# Fitting a nanobody to a charged surface on a recombinase

A surface rich in charged residues poses a hard problem in recognition. Its side chains are already well solvated, so a binder must replace the water it displaces with well-placed partners, and acids and bases often lie close together. The site here, on a recombinase family protein from Bacilli, mixes such residues with exposed loop backbone and some nonpolar surface. The binder is a nanobody (VHH) of 119 residues.

Target sequence: MIIAYARVSSTDQNVERQIEALKKHGAEKIFVEKKSGVSAIHREEFNHALSFVREGDFFMVEAIDRLGRNYGEVIQTVHTLKEKQVGLMVTSVPLLSEPIGDPL

Starting design: EVQLLESGGGLVQPGGSLRLSCAASGRTSSITDMAWFRQAPGKERELVSEILIFGTTYYADSVKGRFTISRDNSKNTLYLQMNSLKPEDTAVYYCNADYDTDEISYDYWGQGTLVTVSS

Co-folded model of the target and the binder:
Amino acid sequence: MIIAYARVSSTDQNVERQIEALKKHGAEKIFVEKKSGVSAIHREEFNHALSFVREGDFFMVEAIDRLGRNYGEVIQTVHTLKEKQVGLMVTSVPLLSEPIGDPL
Amino acid sequence: EVQLLESGGGLVQPGGSLRLSCAASGRTSSITDMAWFRQAPGKERELVSEILIFGTTYYADSVKGRFTISRDNSKNTLYLQMNSLKPEDTAVYYCNADYDTDEISYDYWGQGTLVTVSS
């Protein structure tokens, strides 16, 4: 199953663009995170998406930036997916729009 | 605690070019995505372009191929190079920055810079 995660700023125009792009690449379920306040739970939908994916699933994001705020967080997310035997797809990078077998 | 200040707007003829800048100050280390929005008189604010923290860019269809977004993280500055300007590009252009920490997630806006494209 292809599960996608989208994170958008506070505007509706940006969310529609990201959702359309992910669906075009075959996303079957999309977790959408919209930032909207001082007391928002940090990355609630991201963590829901990571908990949702199972062995044999693919986790899809539009850009690597959606996996973390810095390289340390990105690497940690990739390791979590690898431990769950979940493939990674990054639609903005054609070579990474297929399952990643070796994170680096 | 982040301040955004746009500059570089002005009057330009159709077909001309302008370069907008947005200087970020304050607690800039937690800024992630940055974007340019615009609002023409009597219209809603619309996304023009966005640049993510690792450099991925997005453009509205109406500006694709004419506008280029970039950022210099060492200077905490966002840029918009606007080429082949048209009268329909006339608007107030706003800088937007996403701010994301472990506890807080929201965005900041600048006050805008006016771009006028007319003969």
């Amino acid at each position: 199953m292809i599960i996608a995660y989208a994170r958008v700023s506070s505007t509706d125009q940006n969310v529609e663009r990201q959702i359309e792009a992910l669906k075009k690449h075959g996303a079957e379920k999309i977790f959408v995170e919209k930032k909207s306040g001082v007391s928002a739970i940090h990355r609630e939908e991201f963590n829901h998406a990571l908990s949702f994916v199972r062995e044999g699933d693919f986790f899809m994001v539009e850009a690597i930036d959606r996996l973390g705020r810095n390289y340390g967080e990105v690497i940690q997310t990739v390791h979590t997916l690898k431990e769950k035997q979940v493939g990674l797809m990054v639609t903005s990078v054609p070579l990474l729009s297929e399952p990643i077998g070796d994170p680096l | 605690e982040v301040q955004l200040l746009e500059s570089g707007g002005g009057l330009v003829q159709p077909g001309g070019s302008l370069r907008l800048s947005c200087a970020a100050s304050g607690r800039t280390s937690s800024i992630t995505d940055m974007a340019w929005f615009r609002q023409a008189p009597g219209k809603e604010r619309e996304l023009v372009s966005e640049i993510l923290i690792f450099g991925t860019t997005y453009y509205a269809d109406s500006v694709k191929g004419r506008f280029t977004i970039s950022r210099d993280n060492s200077k905490n500055t966002l840029y918009l190079q606007m080429n082949s300007l048209k009268p329909e590009d006339t608007a107030v252009y706003y800088c937007n920055a996403d701010y994301d920490t472990d506890e807080i997630s929201y965005d900041y806006w600048g006050q805008g810079t006016l771009v006028t494209v007319s003969s």

All structures and binding effects described here are predicted by computation, and none is measured. Numbering runs sequentially along each chain and follows no antibody scheme.

At the start, the binder's CDR2 lies against target residues E62 to R66 and reaches Y71 and V74 in a nearby helix. CDR3 meets the target's R7, R69 and the loop from K35 to H42, while D33 in CDR1 pairs with target R7 and R66. Each round edits the working design, the best so far, and is compared with it.

## CDR2 and the surface around target D65

Round 1 makes L52Y in CDR2, and the variant ranks higher. Leucine packs against target D65 and R66. Tyrosine keeps those contacts, extends over E62 and A63, and hydrogen bonds to E62. A broad ring with a polar tip plausibly suits this acidic edge better than a purely aliphatic group. Y52 enters the working design.

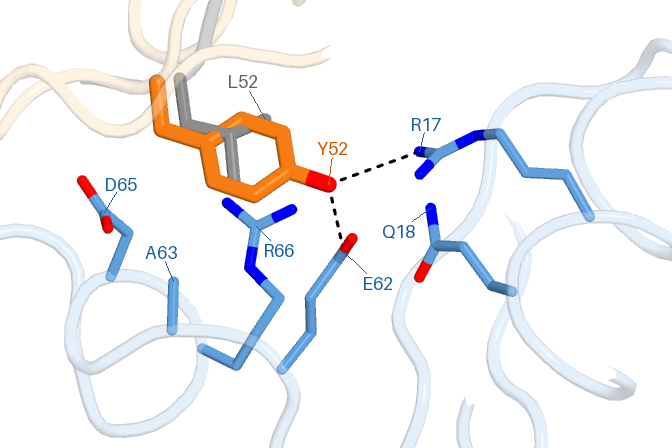
L52Y near target E62, A63, D65 and R66, with the old side chain in gray, the new one in orange and target residues in blue. Here and below, any dashes link polar atoms that lie close in one sampled model; the text counts only contacts that most of the models share.

Round 2 tries Y52T/I53V and gives a large predicted loss. The model cannot place this variant with confidence, so its contacts are unknown. Threonine is probably too short to span target E62 to R66 as tyrosine does, but the neighboring edit also trims a residue that touches target D65. Neither is kept.

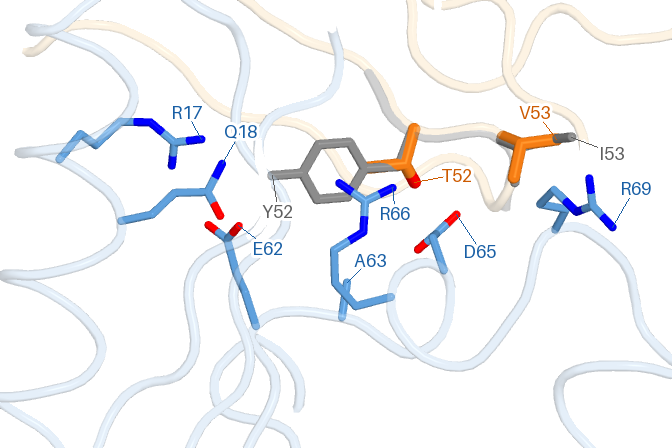
Y52T/I53V laid onto the earlier design's pose, near target E62, D65, R66 and R69.

Round 3 combines F54Y in CDR2 with D102N/S105H in CDR3, and ranks far worse, again without a reliable binding geometry. In the working design, F54 rests on target I64, D65, N70 and V74, D102 forms a salt bridge with target R69, and S105 hydrogen bonds to target R7. A hydroxyl in a partly nonpolar patch, a lost charge or the bulk of histidine could each be responsible. All are dropped.

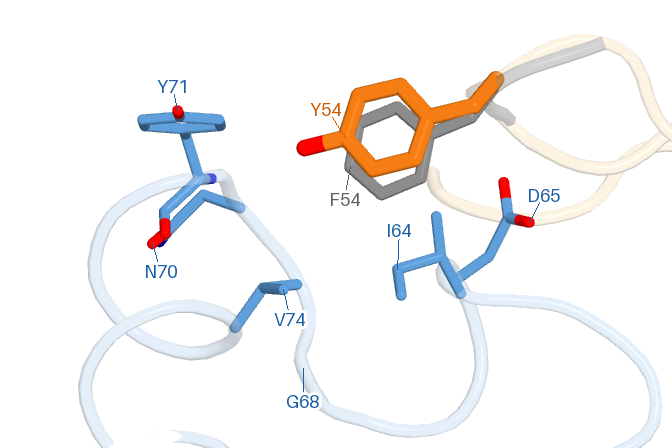
F54Y among target I64, D65, N70, Y71 and V74.

## CDR3 along the target's basic loops

In round 4, D107T in CDR3 leaves the ranking essentially unchanged. Aspartate only grazes target S10 and S36. Threonine settles against S36 and hydrogen bonds to its backbone, with a further bond between the two main chains. The added contacts bring no evident advantage, and the working design stays as it is.

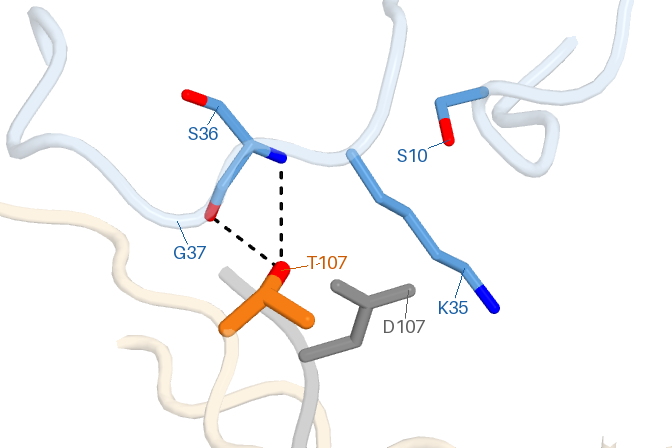
D107T beside target S10, K35, S36 and G37.

Round 5 pairs D100Q with D107T, and the predicted effect is positive. D100 forms salt bridges with target R7 and R43. Glutamine gives these up, lies against R7, H42 and R69, and bonds to R69 through its backbone. T107 engages target K35 to G37, and binder E103 gains a main-chain bond with target H42.

Since D107T alone makes little difference, the gain points to Q100, at least alongside T107. A neutral polar side chain may let the loop seat more closely, at a lower cost in desolvation. Both edits carry forward.

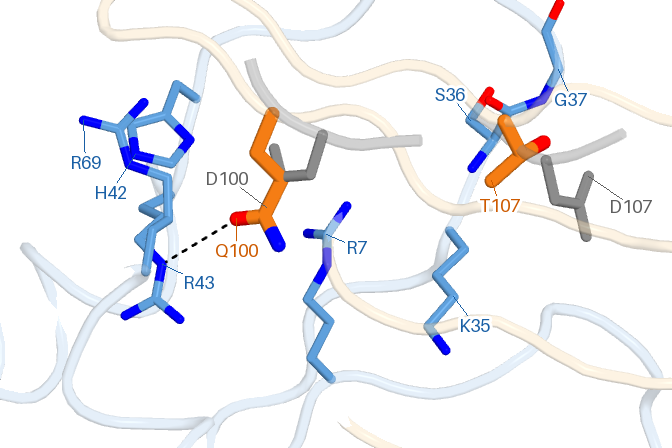
D100Q/D107T with target R7, K35, S36, H42, R43 and R69.

## Where the loops meet target E62 and R69

Round 6 introduces T56H in CDR2 and T101D in CDR3, for a predicted gain. Threonine 56 touches target A63, whereas histidine also reaches E62 and hydrogen bonds to it, a natural pairing of imidazole and carboxylate. D101 keeps threonine's backbone bonds to target H42 and R69. The new contacts favor H56 as the explanation, although the edits are not tested apart. Both join the working design.

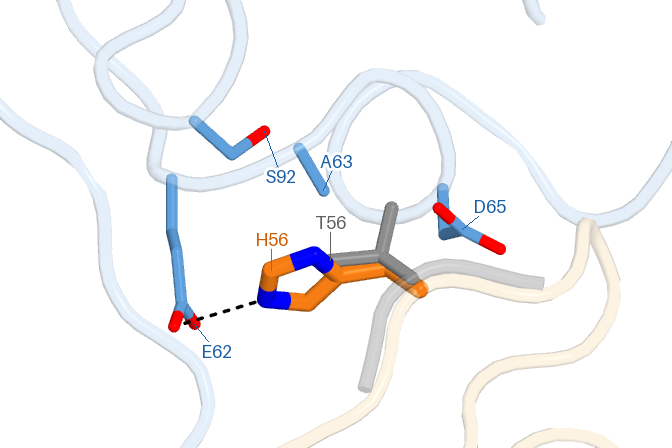
T56H near target E62, A63, D65 and S92.

Round 7 places F54N/Y58E in CDR2 and ranks much lower, with no dependable model of the complex. Asparagine can supply little of the nonpolar surface that F54 presents to target I64, Y71 and V74. Glutamate might pair with target R17, but it replaces a tyrosine that already packs and hydrogen bonds there. Either edit could be costly, and both are discarded.

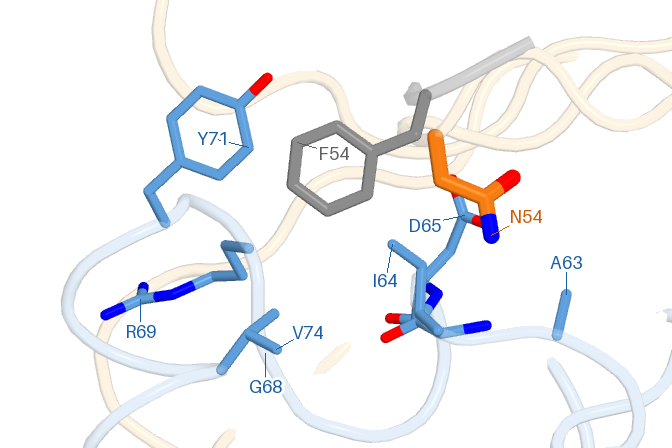
F54N laid onto the earlier design's pose, near target I64, D65, Y71 and V74.

Round 8 restores the CDR3 aspartates with Q100D/T107D, and the predicted effect is strongly negative. D100 regains a salt bridge to target R7 and hydrogen bonds to H42. D107, however, loses the main-chain pairing with target S36 and only rests against K35. With D101 now present, the loop may be too crowded with acids, even for a basic surface. Q100 and T107 stay.

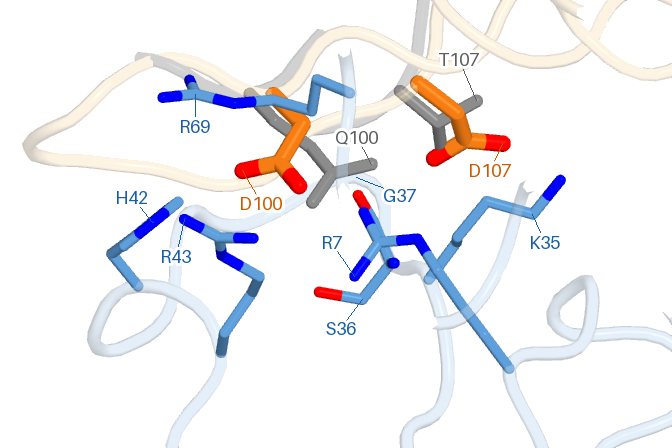
Q100D/T107D with target R7, K35, S36, H42 and R69.

Y52R/T107H, in round 9, brings a large predicted loss and no credible placement. Arginine could in principle pair with target E62 or D65, but it would also put positive charge near R66, with which Y52 packs and hydrogen bonds. Histidine may fit poorly where T107 follows the backbone of target S36. The causes cannot be separated, and neither edit is retained.

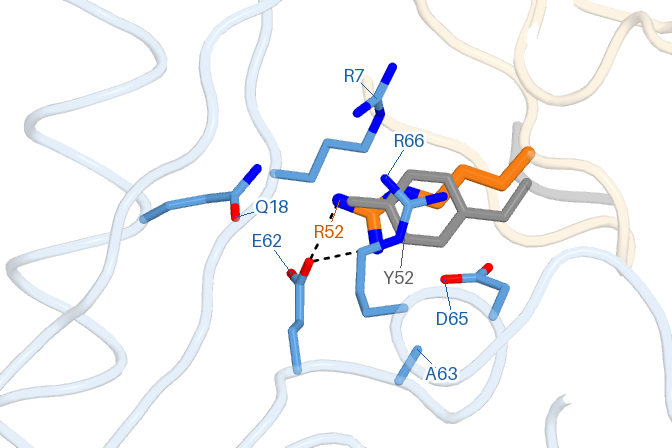
Y52R near target E62, D65 and R66.

## The nonpolar patch and target R7

Round 10 tests F54L with D98L in CDR3, and the variant ranks far lower. Its position on the target is uncertain. Leucine at 54 remains hydrophobic but offers less surface than the ring. At 98 it removes a salt bridge to target R7 and puts a nonpolar group beside K35, which seems the harsher chemical change. The working design stands.

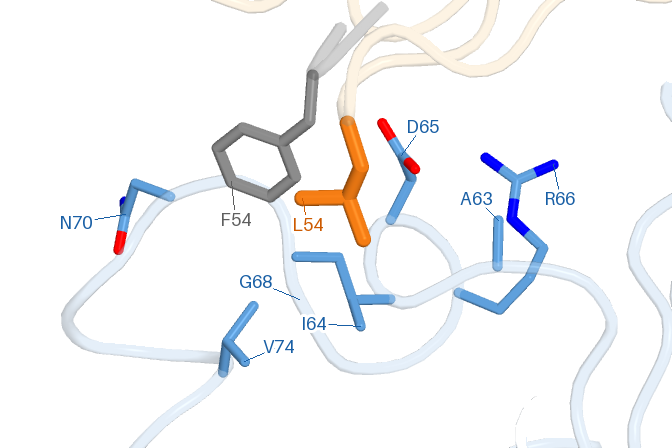
F54L laid onto the earlier design's pose, near target I64, D65, N70 and V74.

In round 11, D98E alone produces a predicted loss. Glutamate pairs with target R7 and packs against K35 just as aspartate does, so the contacts do not explain the result. The longer, more flexible side chain may pay more to hold the same geometry. D98 is kept.

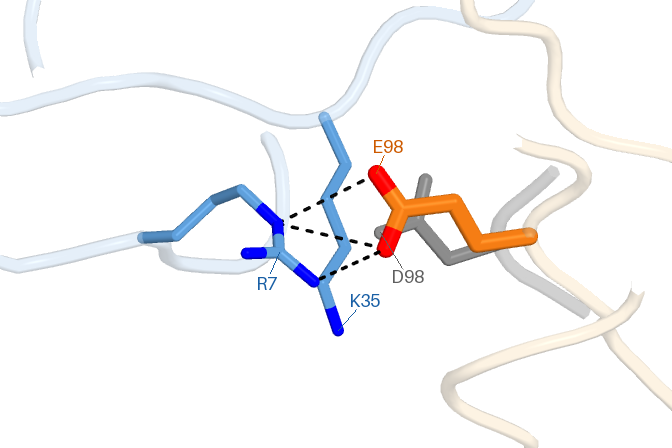
D98E between target R7 and K35.

Round 12 makes I53V/F54L/D98E, with no appreciable change in rank. L54 keeps most of phenylalanine's contacts but no longer reaches target V74. V53 lies against target D65 and R69, a backbone bond to D65 shifts from binder position 53 to G55, and E98 still pairs with target R7.

Something in this combination appears to offset the cost of D98E. Leucine is tolerated at 54 here, which casts suspicion on D98L in round 10. The variant is not adopted.

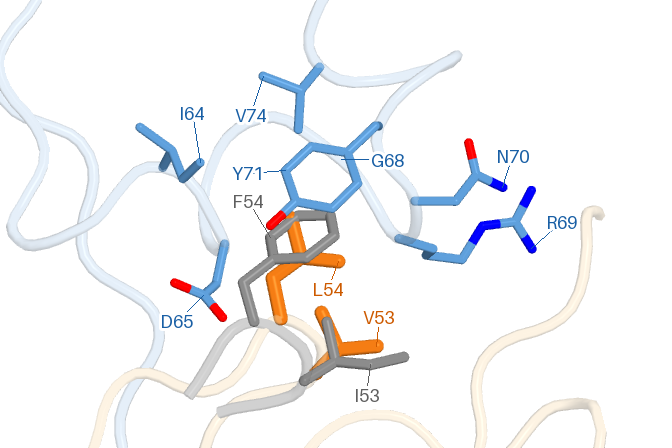
F54L and I53V near target I64, D65, R69, Y71 and V74.

Round 13 joins I53V to S105M/Y106R in CDR3 and ranks better. Serine 105 contributes a main-chain bond with target A40. Methionine keeps it and adds packing against target R7, E33, H42 and R43, probably because a flexible nonpolar chain can fit along the carbon-rich parts of polar residues. R106 preserves tyrosine's bond to the backbone of target G37 but loses contact with V38. V53 retains the backbone bond to target D65 and also packs there.

M105 shows the clearest structural change, though no variant isolates it. All three edits pass into the working design.

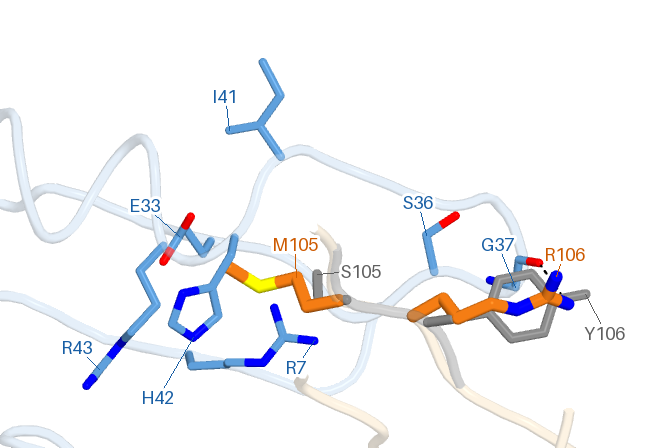
S105M/Y106R with target R7, E33, G37, H42 and R43.

## Charged and aromatic contacts across the loops

Round 14 lengthens two CDR3 acids with D98E/D101E, and the predicted loss is large. E98 no longer holds any stable contact with the target. E101 loses the backbone bond to target R69, and neighboring D102 loses its salt bridge to that arginine. Both edits conserve charge, so the likely problem is the geometry of the loop. They are set aside.

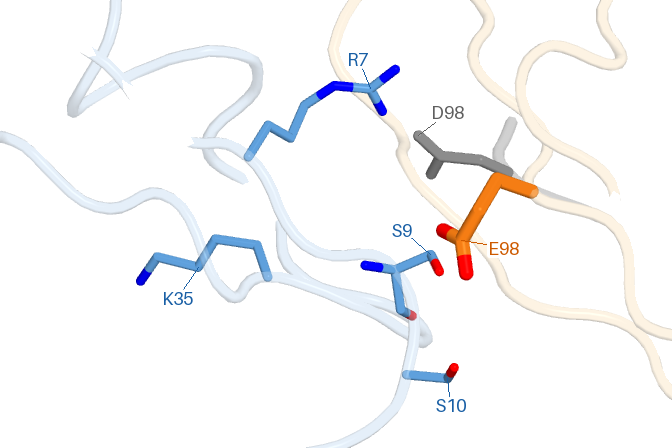
D98E near target R7, S9, S10 and K35.

Round 15 combines E50L in CDR2 with D98Y/T107D and ranks much worse, leaving the binding mode unresolved. All the edited positions touch target K35 in the working design: E50 forms a salt bridge with it, while D98 and T107 pack against it. D98 also pairs with target R7. Disturbing this polar network from several sides may explain the result, and none of the edits is kept.

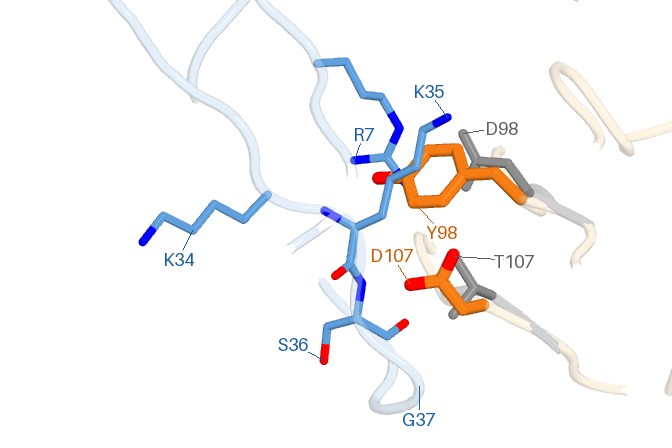
T107D and D98Y laid onto the earlier design's pose, near target R7, K35, S36 and G37.

For Y52F/D102F/R106T in round 16, the predicted effect is sharply negative, and no trustworthy complex emerges. F52 lacks the hydroxyl that bonds to target E62, F102 cannot form a salt bridge with target R69, and T106 has less reach along target G37 and S39. The starting leucine at 52 also lacks a hydroxyl, so that absence alone is an unlikely explanation. The working design is unchanged.

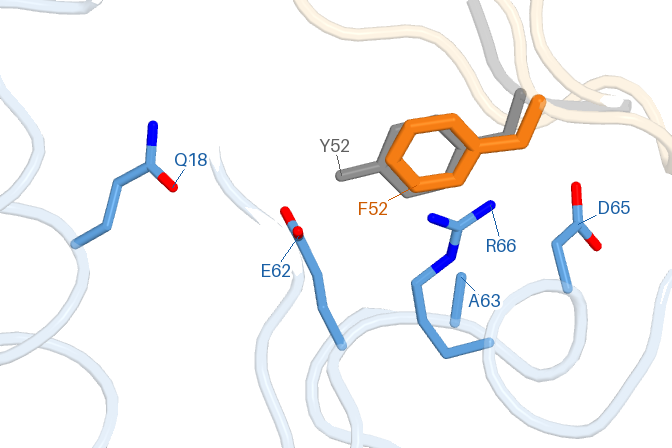
Y52F near target E62, A63, D65 and R66.

Round 17 tries Y58F/T107W, which ranks far lower. F58 packs against target R17 as tyrosine does. W107 touches target S9 and K35 but gives up threonine's hydrogen bonds with S36, and binder R106 stops packing against target G37. This suggests that the bulky indole displaces CDR3 from the target loop, although Y58F may contribute. Neither edit carries forward.

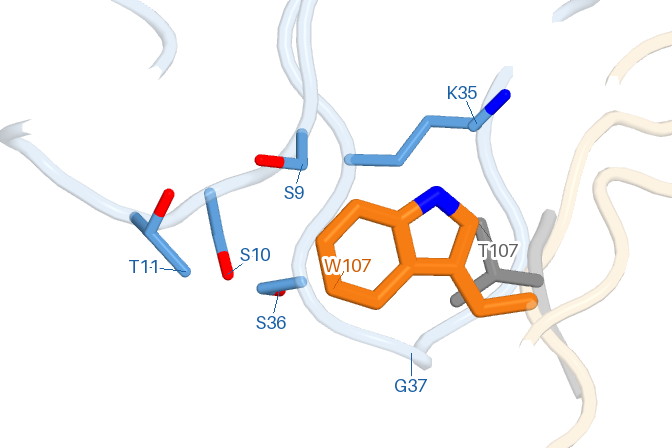
T107W near target S9, K35, S36 and G37.

## The assembled interface

The best design is that of round 13, carrying L52Y/I53V/T56H/D100Q/T101D/S105M/Y106R/D107T. It ranks far higher than the starting design, and its interface is predicted with confidence.

Final design: EVQLLESGGGLVQPGGSLRLSCAASGRTSSITDMAWFRQAPGKERELVSEIYVFGHTYYADSVKGRFTISRDNSKNTLYLQMNSLKPEDTAVYYCNADYQDDEIMRTYWGQGTLVTVSS

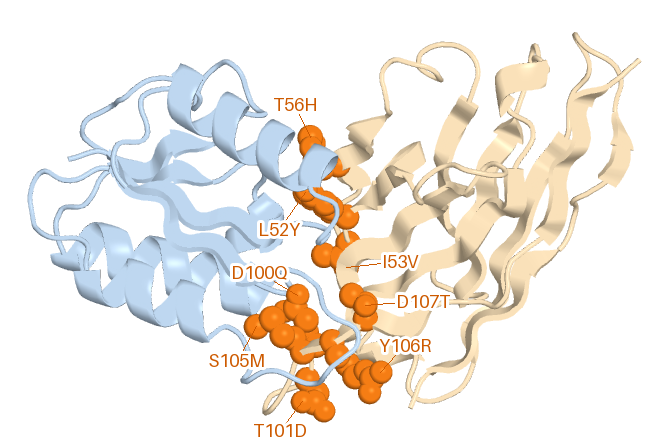
The whole final complex, with the target in pale blue, the binder in pale orange and side chains that differ from the start as orange spheres.

In CDR2, the predictions favor tyrosine at 52, covering target E62 to R66 and hydrogen bonding to E62. The preferred design adds a second polar partner for E62 in H56. Position 54 appears to need a nonpolar side chain against target I64 and Y71, with phenylalanine also reaching V74. Isoleucine or valine serves at 53.

In CDR3, they favor a short acid at 98 for target R7 and neutral glutamine at 100 beside target H42 and R69. The best design also has flexible methionine at 105 and compact threonine at 107, which follows the backbone of target S36. Its other salt bridges run from binder D33 to target K35 and R66, from E50 to target K35, and from D102 to target R69.

The predictions argue against lengthening D98 or returning acids to both 100 and 107. Less certainly, because the edits come in combinations, they disfavor polar groups at 54, bulky rings at 107 and the removal of acids at 50, 98 or 102. On this basic surface, they reward well-placed charges and close backbone pairing more than additional negative charge.